Designing a small binder for an acyl carrier protein

A serine in an Asp-Ser-Leu motif is the signature of an acyl carrier protein, the place where it normally carries its phosphopantetheine arm. In this acyl carrier protein from Actinomycetes, the serine lies beside a helix with exposed hydrophobic side chains, and a 93-residue helical minibinder is modelled against that surface.

Target sequence: MRTTSKSAMDGVIDFLRQRSPAVDGTDWSQDLIDMRILDSLAFVEFMFLLEELSGAQIDPQMIDVENFRTLERIDRAFFGGKGT

Starting binder: SLARELLALLSEEEMKELFDALKDAYIIFRRLRDAARSAKSRRELRRIIKEAREELDKVLEKYSDKIAKVIGVIFDSFADLLEKRFEKRMKNQ

Predicted structure:
Amino acid sequence: MRTTSKSAMDGVIDFLRQRSPAVDGTDWSQDLIDMRILDSLAFVEFMFLLEELSGAQIDPQMIDVENFRTLERIDRAFFGGKGT
Amino acid sequence: SLARELLALLSEEEMKELFDALKDAYIIFRRLRDAARSAKSRRELRRIIKEAREELDKVLEKYSDKIAKVIGVIFDSFADLLEKRFEKRMKNQ
Repeated sequence: MRTTSKSAMDGVIDFLRQRSPAVDGTDWSQDLIDMRILDSLAFVEFMFLLEELSGAQIDPQMIDVENFRTLERIDRAFFGGKGT
Repeated sequence: SLARELLALLSEEEMKELFDALKDAYIIFRRLRDAARSAKSRRELRRIIKEAREELDKVLEKYSDKIAKVIGVIFDSFADLLEKRFEKRMKNQ
């Protein structure tokens, strides 16, 4: 059960759900890559969103498919895993 | 959707290649976004987009034609968004 309603990950979930209703914001283990949630048209905008929400420029080395595979991995890679 | 269908055609290896290409291309997209925000005319915006596309094409030479095509679709969609944002900015002034 998630109790943080104003976390940066709420912004991530909102973005993803706007593009795919299949995204379940309460299931952080969903494989977003296998589900093809991020369309190619929105991926760059998603990266810019991550910068905005984290307050830091993305290190290009963080652009690895495994860092985007699940909400849990996105949280760890870009927000320090504060939701663990 | 069309974007979902394009991504569905990628194998796991091709998906990894896509992210490797995005790793190399990301600075181009960020630089384009920033330059477009400062554009004062449609002509200037289109010049900025054209130059970014040329730089992107050089970066993509080392990737497969399939991945270069996917990134090209991403770029074209982003460029269209920048033009729409530019037009909206000009109408609000």

Each variant adds mutations to the incumbent, the best design so far, and is compared with it. All structures and binding effects here are computed, and would need testing in the lab.

The first variant, K23R + Y26G, is predicted to weaken binding. The binder's Arg23 gains hydrogen bonds to the backbone of target Pro60 and Ile63. Glycine, however, gives up Tyr26's packing against target Met47, Phe48, Ile58 and Ile63 and its hydrogen bond to Glu51. The lost ring is the likelier cause, though the mutations come together.

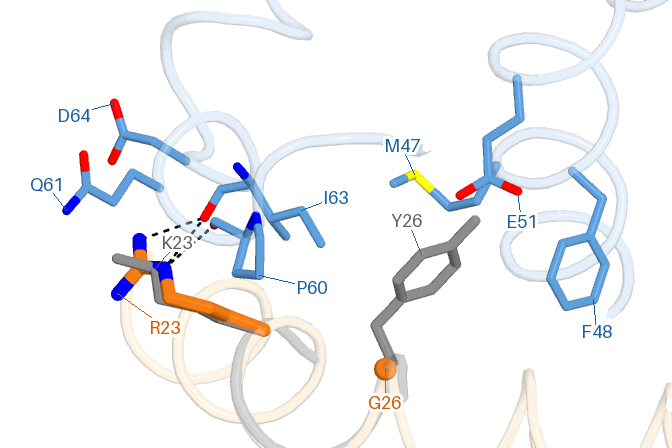
K23R + Y26G near target Met47, Phe48, Glu51, Pro60 and Ile63, with old side chains gray, new ones orange and target residues blue. Dashes in these pictures mark polar contacts in a single prediction; the text follows the consensus of the predictions, so the two can differ.

E12Q + F29M is computed to be unfavorable. Binder Glu12 sits near the target's acidic Asp34 and Glu66 but forms a salt bridge with Arg69; glutamine trades both repulsion and bridge for a hydrogen bond to Asp34. Met29 touches target Val44 as phenylalanine does, while binder Arg85 loses its salt bridge to Glu45.

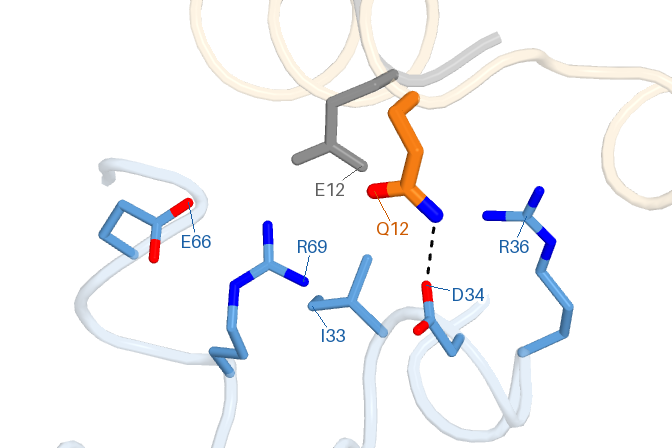
E12Q beside target Asp34, Glu66 and Arg69.

With F29Y + F78A, binding is predicted to weaken. Binder residue 29 shifts from target Val44 to Phe48, and alanine only grazes Val44 where Phe78 covers both. Several other contacts go too. Less cover for this hydrophobic patch is a plausible cause.

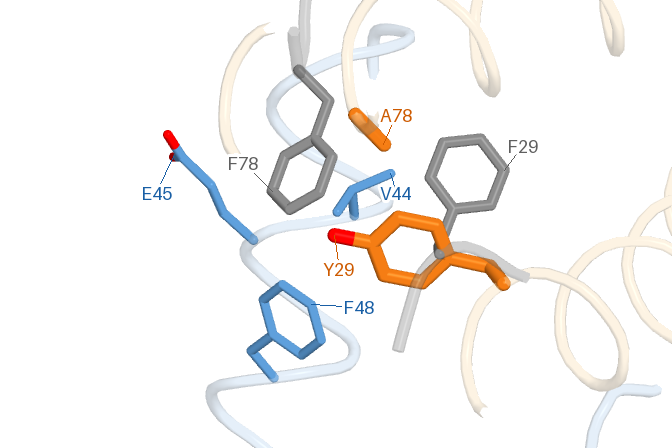
F29Y + F78A with target Val44, Glu45 and Phe48.

L18F is predicted to strengthen binding. Leu18, on the binder's second helix, has no lasting contact with the target, whereas phenylalanine reaches target Phe43. The added aromatic packing appears to outweigh the loss of salt bridges to target Glu45 and Glu51. Binder Phe78 also shifts from Val44 to Leu41, and this variant becomes the incumbent.

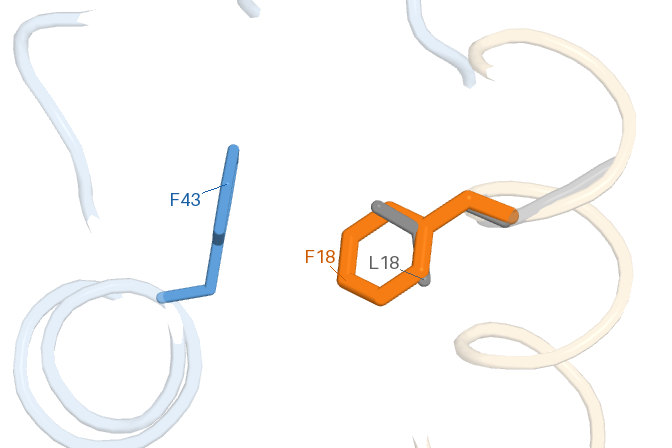
L18F next to target Phe43.

Y26Q is computed to be strongly unfavorable. The binder's glutamine keeps the hydrogen bond to target Glu51 and still touches Met47 and Ile63, but no longer packs against Phe48 or Glu51. This suggests that the hydrogen bond is not enough without tyrosine's broad ring.

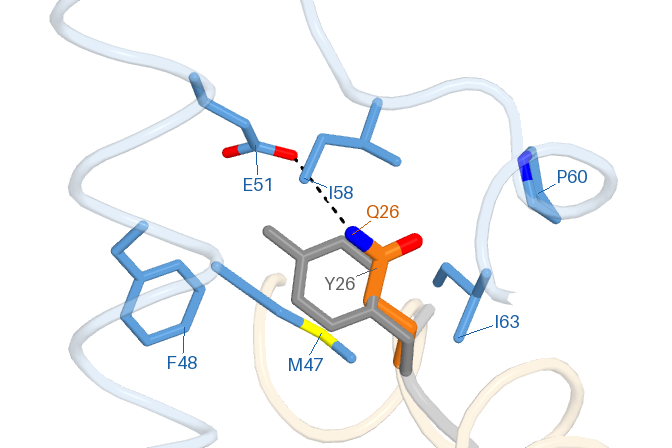
Y26Q among target Met47, Phe48, Glu51 and Ile63.

For F18I + R33A, the prediction is weaker binding. The binder's Ile18 fails to reach target Phe43, while Ala33 still touches Phe48 as arginine does. That fits the value of a ring at 18, although the smaller side chain at 33 may contribute.

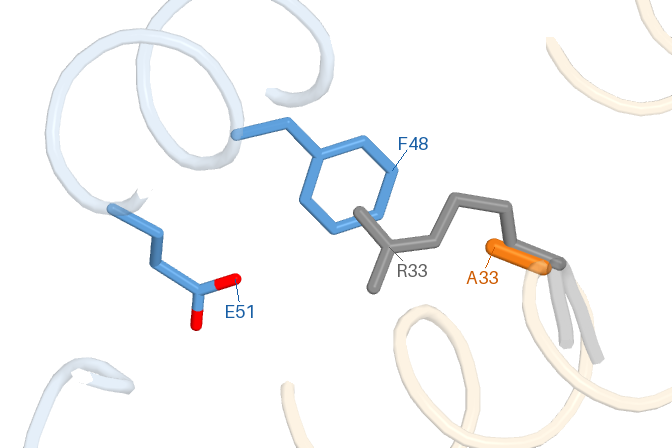
R33A near target Phe48 and Glu51.

F19M is predicted to weaken binding sharply. Binder Phe19 nestles among target Ile33, Phe43, Ile63, Asp64, Val65 and Phe68. Methionine misses Ile33 and Asp64, and the backbone hydrogen bond between binder Leu10 and target Arg36 also disappears. A thin, flexible chain seems to fill this pocket poorly, even though it is hydrophobic.

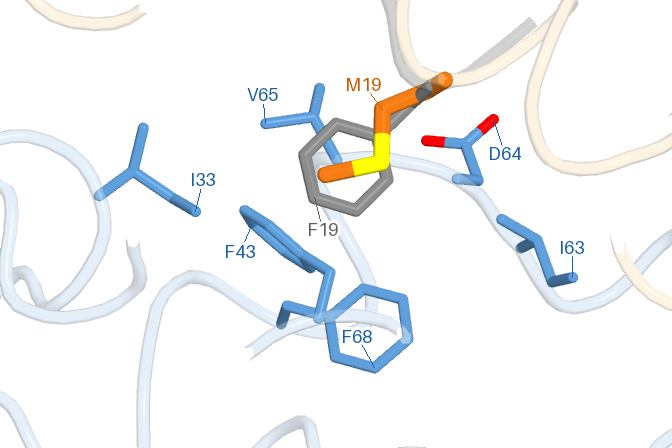
F19M with target Ile33, Phe43, Ile63, Asp64, Val65 and Phe68.

The pair F19M + Y26Q is computed to be highly unfavorable. The binder cannot be placed on the target with confidence, so there are no new contacts to interpret. Each mutation alone removes a ring at a large predicted cost.

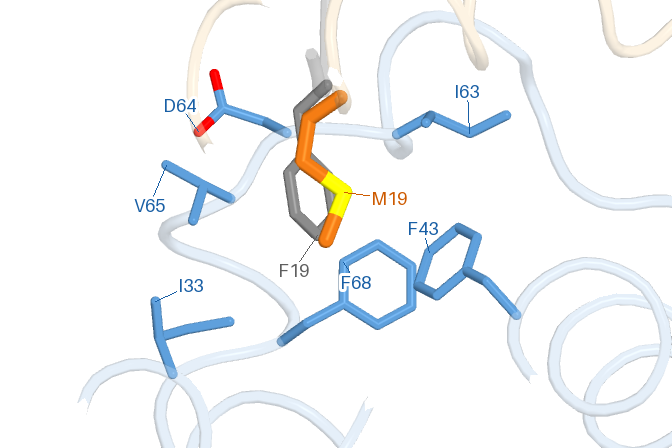
F19M and the target's Ile33, Phe43, Val65 and Phe68.

A3F + I74L is predicted to weaken binding greatly. Binder residues 3 and 74 both rest on target Ser40; Phe3 adds Asp39 and Phe43, and Leu74 adds Val44. Binder Leu7 and Phe78 lose their hold on Asp39 and Leu41, respectively. Crowding around the serine is possible, but the contacts do not explain so large a drop.

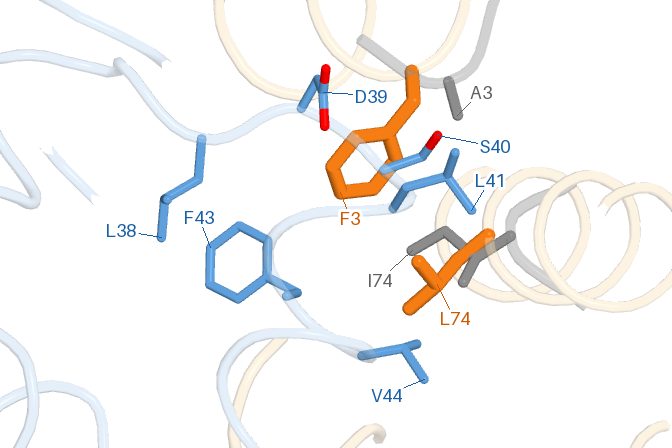
A3F + I74L around target Asp39, Ser40, Phe43 and Val44.

R4K leaves predicted binding essentially unchanged, and the incumbent stays. On the binder's first helix, lysine packs against target Asp39 and forms a salt bridge with it, just as arginine does. Either positive side chain seems to serve.

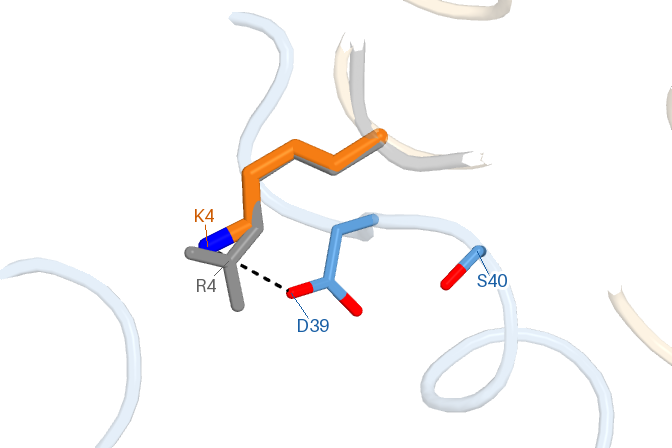
R4K beside target Asp39 and Ser40.

R4A + R33Q is computed to be unfavorable. Binder Ala4 still touches target Asp39 but cannot form the salt bridge, and Gln33 keeps the contact with Phe48. Both mutations remove positive charge facing an acidic target, so either could be responsible.

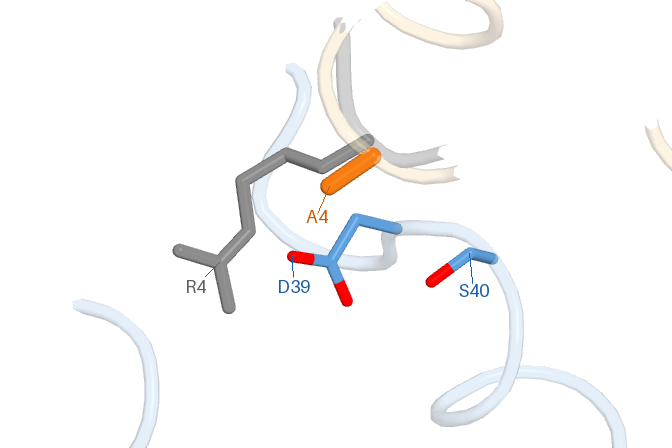
R4A beside target Asp39 and Ser40.

Binding is predicted to weaken with F78D. Phe78, on the binder's fourth helix, lies against target Leu41 and Phe48, while aspartate makes no stable contact. A short, charged group is presumably a poor partner for these hydrophobic residues, especially with the target's Glu45 nearby.

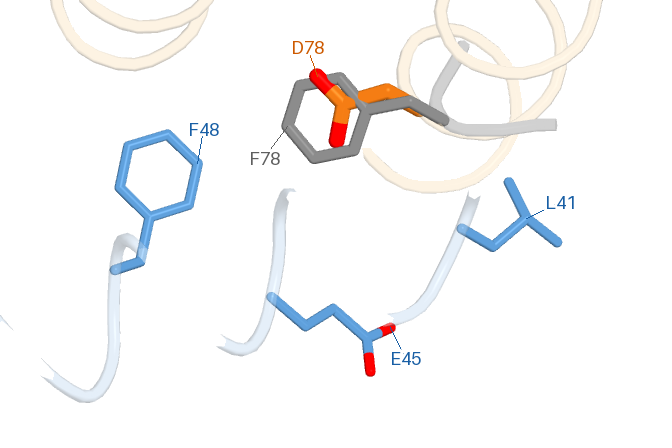
F78D near target Leu41, Glu45 and Phe48.

F19H is computed to be very unfavorable. The binder's histidine retains target Phe43, Asp64, Val65 and Phe68 but loses both isoleucines, Ile33 and Ile63. New polar contacts from binder Arg30 and Arg33 do not compensate. Taken with methionine, this suggests the pocket needs a ring that is both large and nonpolar.

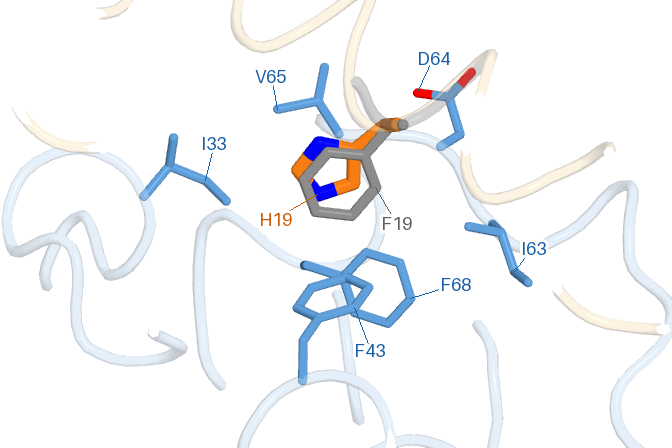
F19H with target Ile33, Phe43, Ile63, Asp64, Val65 and Phe68.

K23A + S77E is predicted to strengthen binding. Binder Ala23 keeps lysine's contact with target Ile63 and lets go of Pro60. Ser77 only brushes target Leu41, whereas the longer Glu77 forms a hydrogen bond to Ser40. That bond may help, as may trimming the lysine, but neither mutation is tested alone. Both pass into the new incumbent.

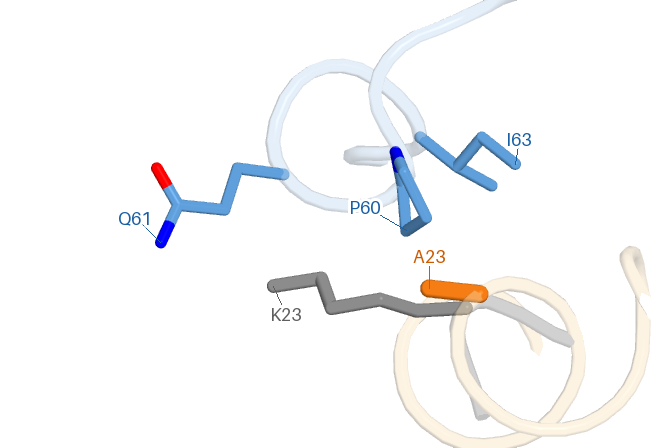
K23A near target Pro60, Gln61 and Ile63.

F78V is predicted to weaken binding substantially. The binder's valine loses target Leu41 and Phe48 and hardly reaches Val44, so hydrophobicity without reach appears insufficient. The contacts do not explain why the drop exceeds that for aspartate, which was compared with a different incumbent.

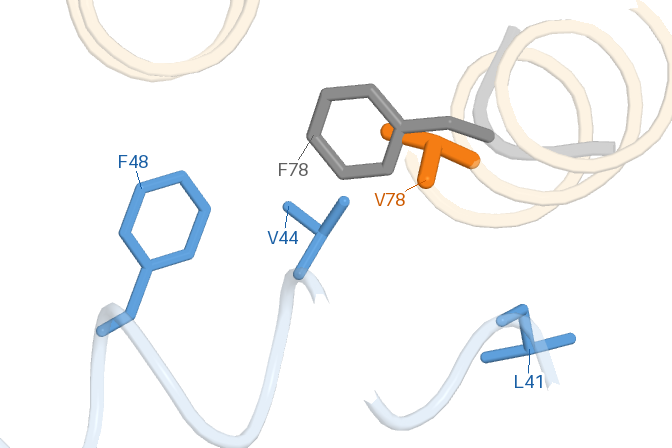
F78V with target Leu41, Val44 and Phe48.

On the present incumbent, F19M + Y26Q is computed to be unfavorable. Binder Met19 misses target Ile33 and Asp64, while Gln26 keeps only Met47 and Ile63, with no hydrogen bond to Glu51. The predicted penalty is milder than before, but the original rings are still preferred.

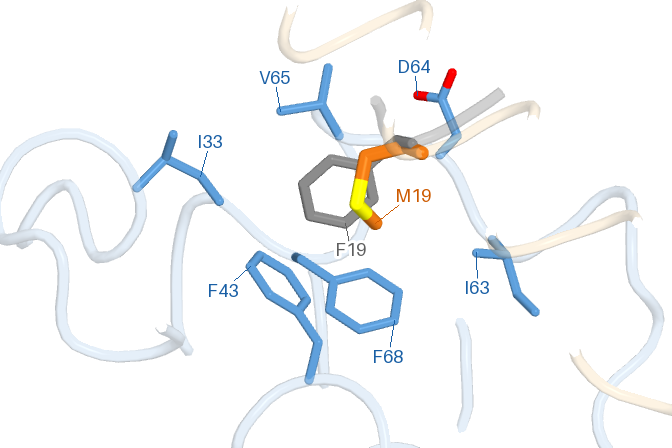
F19M among target Ile33, Phe43, Ile63, Val65 and Phe68.

M15K + Y26Q is predicted to weaken binding. Binder Met15 packs against target Ile33 and Arg36; lysine keeps only Ile33, perhaps because it and Arg36 repel, and binder Leu10 loses its backbone hydrogen bond to that arginine. Gln26 touches only Ile63. Since Y26Q is unfavorable alone, the lysine's share is unclear.

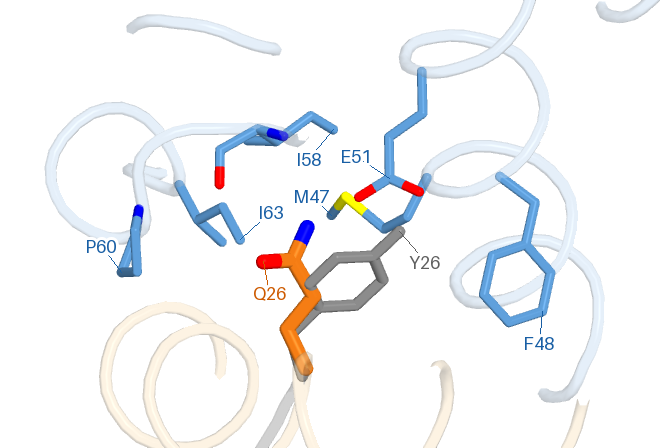
Y26Q with target Met47, Phe48, Glu51 and Ile63.

The best design overall carries L18F + K23A + S77E. It has a confidently modelled interface and is predicted to bind far more strongly than the starting binder.

Final binder: SLARELLALLSEEEMKEFFDALADAYIIFRRLRDAARSAKSRRELRRIIKEAREELDKVLEKYSDKIAKVIGVIFDEFADLLEKRFEKRMKNQ

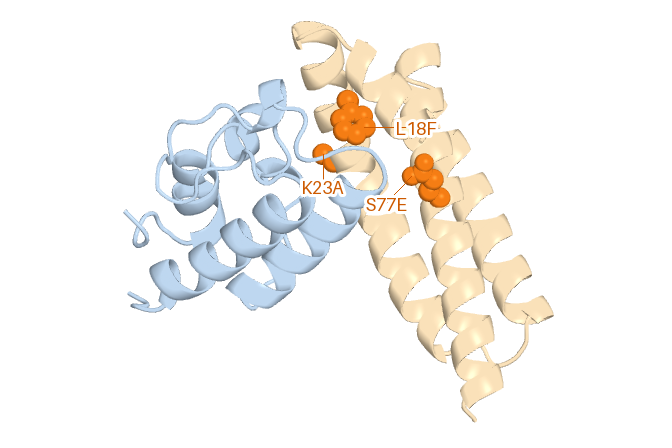
The whole final complex, with the target pale blue, the binder pale orange and side chains that differ from the start as orange spheres.

Against this target, the predictions favor large aromatic side chains over the hydrophobic surface. The binder does best with phenylalanine at 19, in the pocket lined by target Ile33, Phe43, Ile63, Val65 and Phe68, and with tyrosine at 26, spanning Met47, Phe48 and Ile63 while hydrogen bonding to Glu51. Phenylalanine at 18 adds cover for target Phe43, and phenylalanine at 78 reaches Leu41 and Phe48.

Around that core, the favored design has a positive residue at binder position 4 for target Asp39, where arginine and lysine do about equally well. It also pairs Glu77 with target Ser40 and has alanine at 23, two changes supported only together. The predictions argue against smaller or more polar replacements for the four rings, even ones that keep a hydrogen bond, and against combining phenylalanine at 3 with leucine at 74 beside the target's serine.